A binder for this site on L-malyl-CoA/beta-methylmalyl-CoA lyase (citE1) from Haloarcula marismortui must cover aromatic and aliphatic side chains while accommodating the charges, hydroxyls and exposed backbone among them. Burying nonpolar surface is favorable, but a polar group stripped of water needs a new partner. Every structure and outcome here is computed, and none comes from a binding measurement.

The target sequence is: MTRLCRTFQTAPAAIPNDNSAKFLVSGLTSKGFQAPDWLVPDIEDGTAPSMKDEAVDNIIEHIPDHADDFAGDILPRVEWAYDDANARERGIEQVTRLAEAVGEELDGFVFPKVGRLDDVRDAAGVIADAERDAGLPEGTLEMAIILETAPGRSDLREICQYATDSRLSGLVFGPVDYTAELGGRTLDGERPRWDGLLEALSNETSAADIVAIGGPFDQLFHERAGVTYYNAEGYADQVAYEATIGIDGSWSLHPKQTEQANRIHMPTVEEMERDLHKIESFNEAKREGTGAVVVDGQMVDEATYKNFANTVKTVRAIDETHPAQTEAYYDDDLLARARDVELIFG

The starting binder, a nanobody, is: QVQLVESGGGMVQPGGSLRLSCAASGFTFSSYEMSWVRRAPGKGPEWVSTISSSGGSTYYADSVKGRFTISRDNAKNTLYLQMNSLKPEDTALYYCARGFTVYYRGTYRYGMDVWGQGTQVTVSS

Numbering is sequential along each chain and follows no antibody scheme. The starting nanobody engages the target mainly through its third complementarity-determining region (CDR3), with help from framework residues Pro45 and Trp115. Each variant is built on, and compared with, the incumbent, the best design so far.

Variant 1 combines p.Tyr59Ser in CDR2 with p.Val102Ile in CDR3, and predicted binding is weaker. Position 59 makes no lasting target contact in either form, while isoleucine at 102 lies against the target's Leu220 and His254, as valine does. The extra carbon may fit poorly, but the contacts do not show which substitution is responsible. Neither is kept.

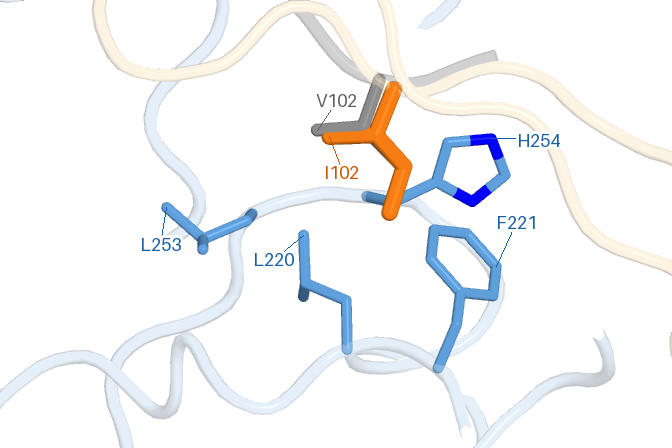
The p.Val102Ile substitution is shown with the old side chain gray, the new one orange, and target residues Leu220, Phe221, Leu253 and His254 blue. In every panel, a dashed line is a polar contact in that particular model; a bond that most other predictions lack is treated as absent in the text.

Variant 2 carries p.Thr50Tyr, p.Ser53Glu and p.Tyr59Ser in CDR2, with p.Tyr103Trp in CDR3. Predicted binding is slightly stronger, and all four enter the incumbent. Glu53 forms a salt bridge to the target's Lys22, where serine had no partner. Trp103 retains tyrosine's contacts with the target's Pro12, Ile15, Pro16 and Phe23 and adds a hydrogen bond to the Gly46 backbone. Positions 50 and 59 remain unengaged, while the binder's Tyr32 gains a hydrogen bond to the target's Gln34. The new polar pairings plausibly help, but none is tested alone.

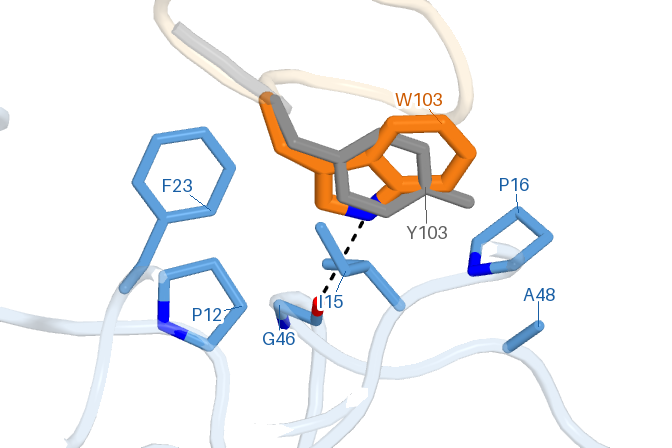
The p.Tyr103Trp substitution appears among target residues Pro12, Ile15, Pro16, Phe23 and Gly46.

Variant 3 introduces p.Asn84Asp in the framework and leaves predicted binding essentially unchanged. Neither the amide nor the acid reaches the target. The bond from the binder's Tyr32 to the target's Gln34 disappears, suggesting that it is worth little. The incumbent stands.

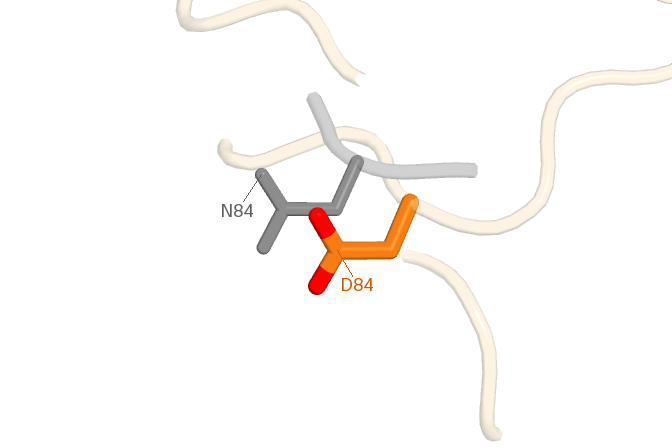
The p.Asn84Asp substitution is shown with no target residue near enough to draw.

Variant 4 joins p.Ser31Gln in CDR1 to p.Trp103Tyr and p.Tyr110Thr in CDR3. It is predicted to bind more weakly and is set aside. Gln31 only grazes the target's Thr29, and Tyr103 lacks the bond to the target's Gly46. Whereas Tyr110 makes a backbone hydrogen bond to the target's Thr228, threonine makes only marginal contact. The binder's Asp113 also loses its salt bridge to the target's Lys256, so the beta-branched threonine may be shifting the loop.

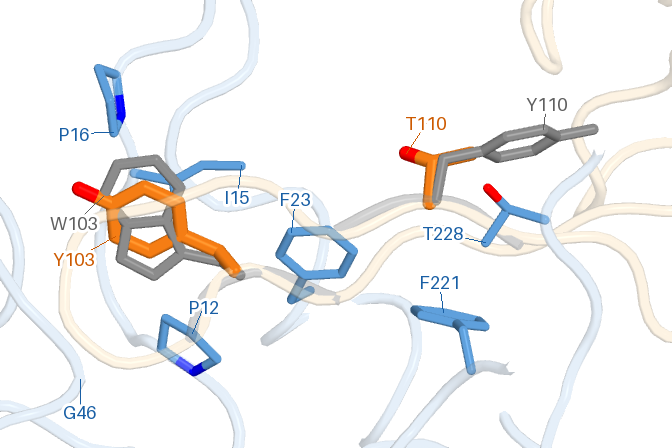
The p.Trp103Tyr and p.Tyr110Thr substitutions are drawn with target residues including Phe23, Gly46, Phe221 and Thr228.

Variant 5 repeats p.Ser31Gln and p.Trp103Tyr, now with p.Gly99Ala in CDR3. Predicted binding is about the same, so the incumbent remains. Gln31 and Ala99 find no stable partner, and the bond to the target's Gly46 is again lost. Because the two shared substitutions are tolerated here, p.Tyr110Thr is the likeliest cause of the previous loss.

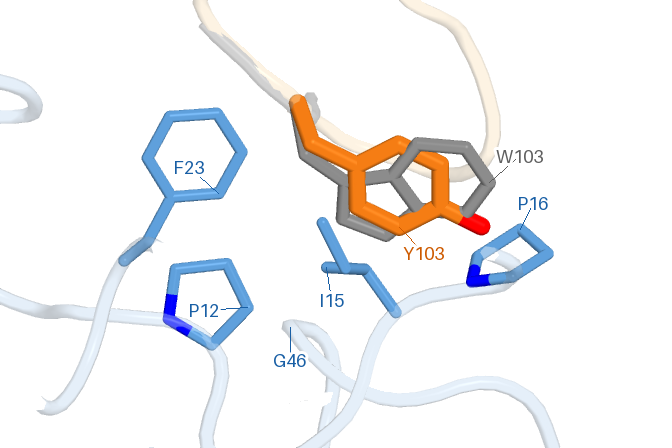
The p.Trp103Tyr substitution is shown beside target residues Pro12, Ile15, Pro16, Phe23 and Gly46.

Variant 6 pairs p.Glu33Tyr in CDR1 with p.Trp103Tyr, giving slightly weaker predicted binding. Glu33 lies at the edge of contact with the target's Lys22, whereas Tyr33 has no consistent partner. Removing an acid near that lysine may cost some electrostatic attraction, although the hydrogen bonds to the target's Gly46 and Gln34 also vanish. The pair is dropped.

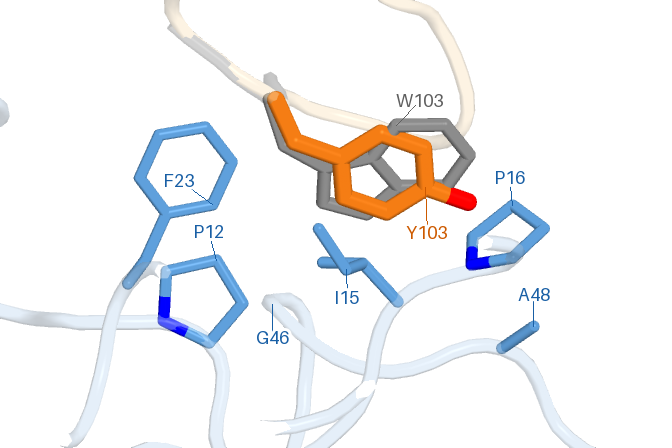
Target residues Pro12, Ile15, Pro16, Phe23, Gly46 and Ala48 surround p.Trp103Tyr.

Variant 7 combines p.Trp103Tyr with the framework substitutions p.Val5Gln and p.Leu93Val. Slightly stronger predicted binding makes it the incumbent. Neither framework position engages the target. Tyr103 covers the same nonpolar patch as tryptophan, and the binder's Tyr108 settles against the target's Pro16. The source of the gain is unclear, but the hydrogen bond to the target's Gly46 appears dispensable.

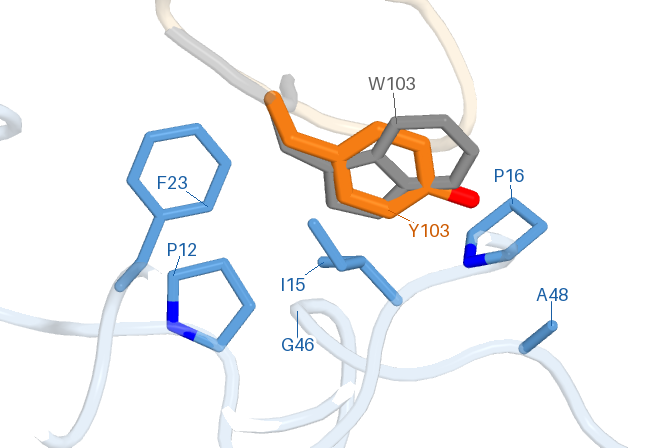
The p.Trp103Tyr substitution is viewed against target residues including Pro12, Ile15, Pro16 and Phe23.

Variant 8 makes one CDR3 substitution, p.Phe100Ser, and predicted binding is far weaker. Phenylalanine nestles among the target's Phe221, Tyr230, His254 and Lys256, whereas serine offers just a hydrogen bond to His254. The binder's Val102 and Tyr103 also lose contact with the target's His254 and Pro12, respectively, and new CDR1 contacts with its Lys22 do not compensate. A small hydroxyl group presumably cannot replace the surface buried by a ring. Phe100 stays.

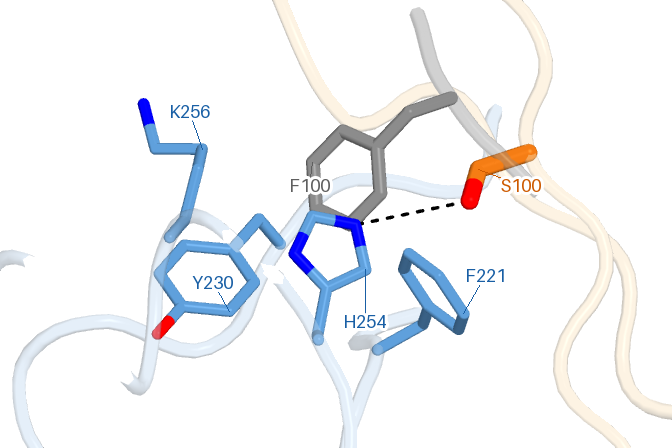
The p.Phe100Ser substitution is shown among target residues Phe221, Tyr230, His254 and Lys256.

Variant 9 restores the original framework through p.Gln5Val and p.Val93Leu and adds p.Thr101Tyr in CDR3. Predicted binding weakens, and the incumbent is retained. Tyrosine, like threonine, merely brushes the target's Phe23 and His254, so its bulk buys no new packing. The framework positions remain out of contact, leaving the loss unexplained.

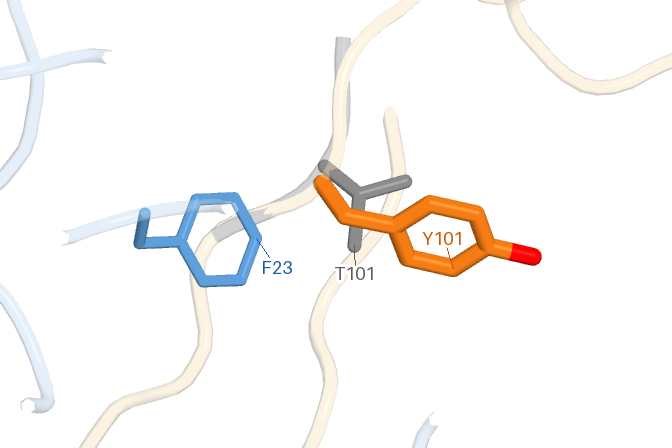
The p.Thr101Tyr substitution appears beside the target's Phe23.

Variant 10, p.Ala75Val in the framework, has no appreciable effect on predicted binding and is not adopted. Neither side chain meets the target. Elsewhere, the binder's Arg109 gains a hydrogen bond to the backbone of the target's Asp218, showing that a modelled contact can appear without any net benefit.

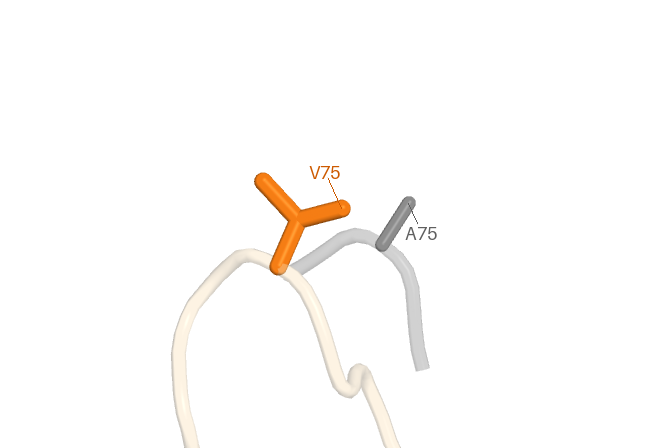
The p.Ala75Val substitution is shown with no target residue within drawing range.

Variant 11 enlarges a CDR3 ring through p.Phe100Trp, and predicted binding holds level. Tryptophan contacts the same target residues as phenylalanine, although the salt bridge from the binder's Asp113 to the target's Lys256 is lost amid other shifts. Taken with the serine result, this suggests that the pocket needs a large nonpolar group but gains nothing from a bigger ring. The incumbent keeps Phe100.

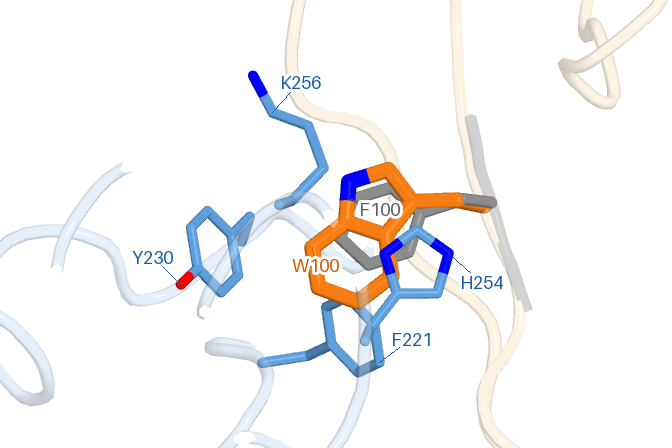
Target residues Phe221, Tyr230, His254 and Lys256 frame p.Phe100Trp.

With p.Arg109Lys in CDR3, variant 12 roughly matches the incumbent in predicted binding and does not replace it. Both side chains rest on the target's Phe221. Each has a long aliphatic stem ending in a positive charge, which probably makes them interchangeable here.

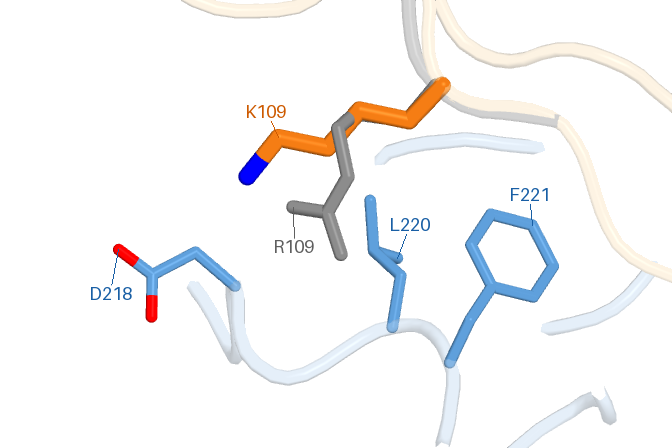
The p.Arg109Lys substitution is drawn with target residues Asp218, Leu220 and Phe221.

Variant 13 combines p.Ser31Arg in CDR1 with p.Pro45Arg and p.Glu89Asp in the framework. Predicted binding strengthens slightly, and all three are carried forward. Unlike the short serine, Arg31 reaches a target helix, hydrogen bonding to the Ser26 backbone and the Ser26 and Thr29 side chains. The binder's Arg45 trades proline's packing against the target's Val227 for glancing contacts, and position 89 stays out of contact. Arg31 is the most plausible contributor, though it is not isolated here.

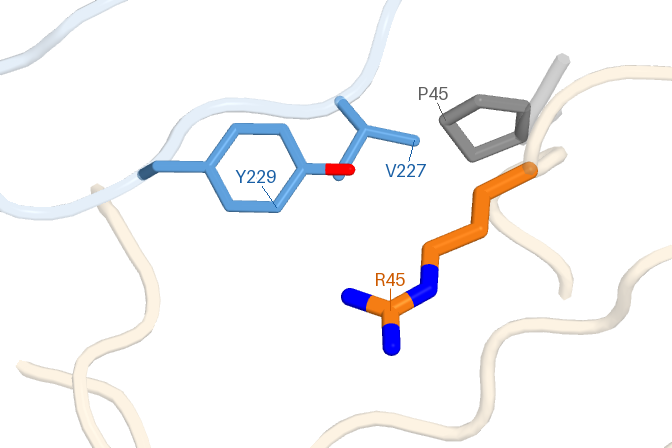
The p.Pro45Arg substitution is shown near target residues Val227 and Tyr229.

Variant 14 carries p.Arg31Leu alone, with weaker predicted binding as the result. Leucine's side chain cannot donate hydrogen bonds, and the links to the target's Ser26 and Thr29 vanish with no packing in their place. The backbone bond from the binder's Tyr110 to the target's Thr228 is lost too. This supports a role for a long hydrogen bond donor at 31, and arginine is retained.

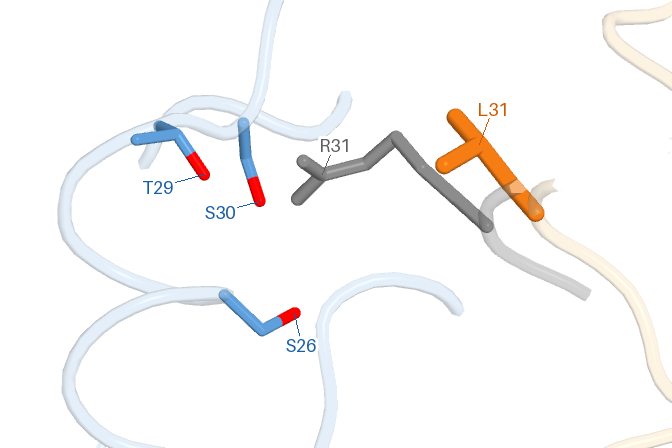
The p.Arg31Leu substitution faces target residues Ser26, Thr29 and Ser30.

Variant 15 brings together p.Tyr32Trp in CDR1, p.Lys43Glu in the framework and p.Arg109Lys. It is predicted to bind more strongly and becomes the incumbent. Position 32 exchanges a hydrogen bond to the target's Gln34 for packing against His254 and Lys256, target residues that also flank the binder's Phe100. Position 43 makes no contact, and Lys109, neutral when tried alone, still rests on the target's Phe221. The broad indole is therefore the likely source of the gain, although a charge effect from Glu43 cannot be excluded.

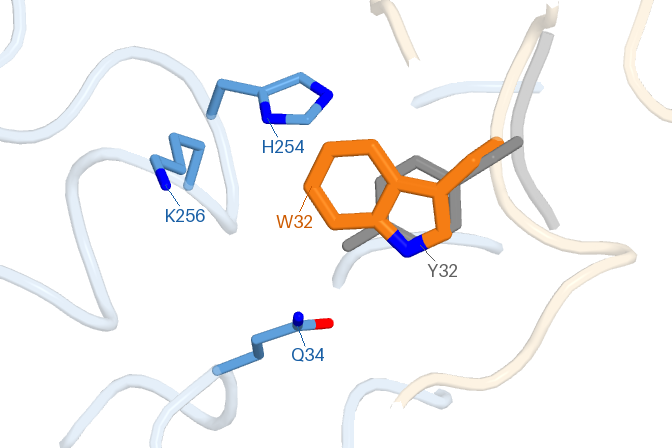
The p.Tyr32Trp substitution appears with target residues Gln34, His254 and Lys256.

Variant 16 pairs p.Trp32Tyr with p.Glu53Gln; predicted binding is weaker, and neither is kept. Tyr32 returns to the target's Gln34 and abandons His254 and Lys256. Neutral Gln53 hydrogen bonds to the target's Lys22 but cannot form a salt bridge. The binder's Arg31 also loses bonds to the target's Ser26 and Ser30. Lost packing and lost charge pairing may both contribute.

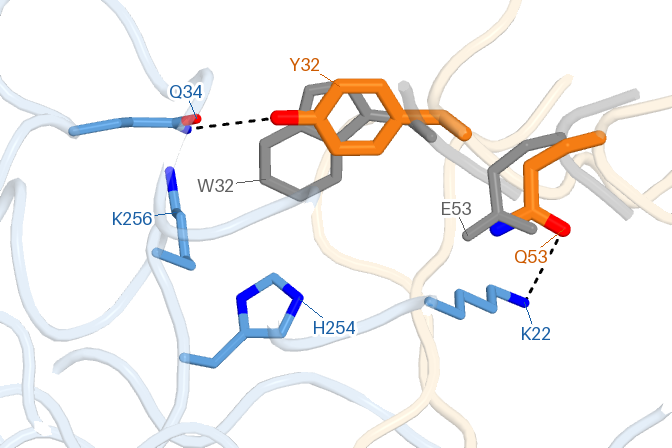
The p.Trp32Tyr and p.Glu53Gln substitutions are shown with target residues Lys22, Gln34, His254 and Lys256.

The best design overall is variant 15, whose predicted binding is far stronger than that of the starting nanobody. It carries p.Val5Gln, p.Ser31Arg, p.Tyr32Trp, p.Lys43Glu, p.Pro45Arg, p.Thr50Tyr, p.Ser53Glu, p.Tyr59Ser, p.Glu89Asp, p.Leu93Val and p.Arg109Lys, and its interface is modelled with confidence.

Its sequence is: QVQLQESGGGMVQPGGSLRLSCAASGFTFSRWEMSWVRRAPGEGREWVSYISESGGSTSYADSVKGRFTISRDNAKNTLYLQMNSLKPDDTAVYYCARGFTVYYRGTYKYGMDVWGQGTQVTVSS

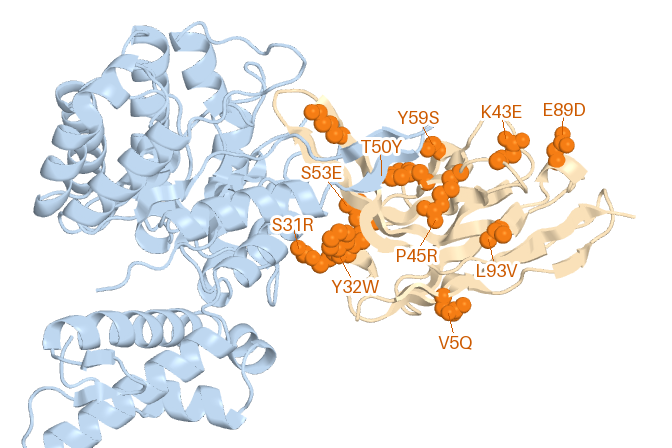
The whole final complex is shown with the target pale blue, the binder pale orange and side chains that differ from the start as orange spheres.

The predictions favor a binder anchored by CDR3. Position 100 calls for an aromatic ring among the target's Phe221, Tyr230, His254 and Lys256. Position 103 accepts tyrosine or tryptophan against the target's nonpolar patch around Pro16, and 109 accepts arginine or lysine. The favored design also preserves backbone bonds from its Tyr110 and Met112 to the target strand bearing Thr228, and salt bridges from its Arg105 and Asp113 to the target's Asp45 and Lys256.

Around that core, the predictions favor arginine at 31 for the target's helical hydroxyls and, on evidence from combined substitutions, tryptophan at 32 and an acid at 53 facing the target's Lys22. They argue most strongly against a small polar residue at 100, plainly against leucine at 31, and more tentatively against threonine at 110, added bulk at 101 or 102, and loss of the acid at 33.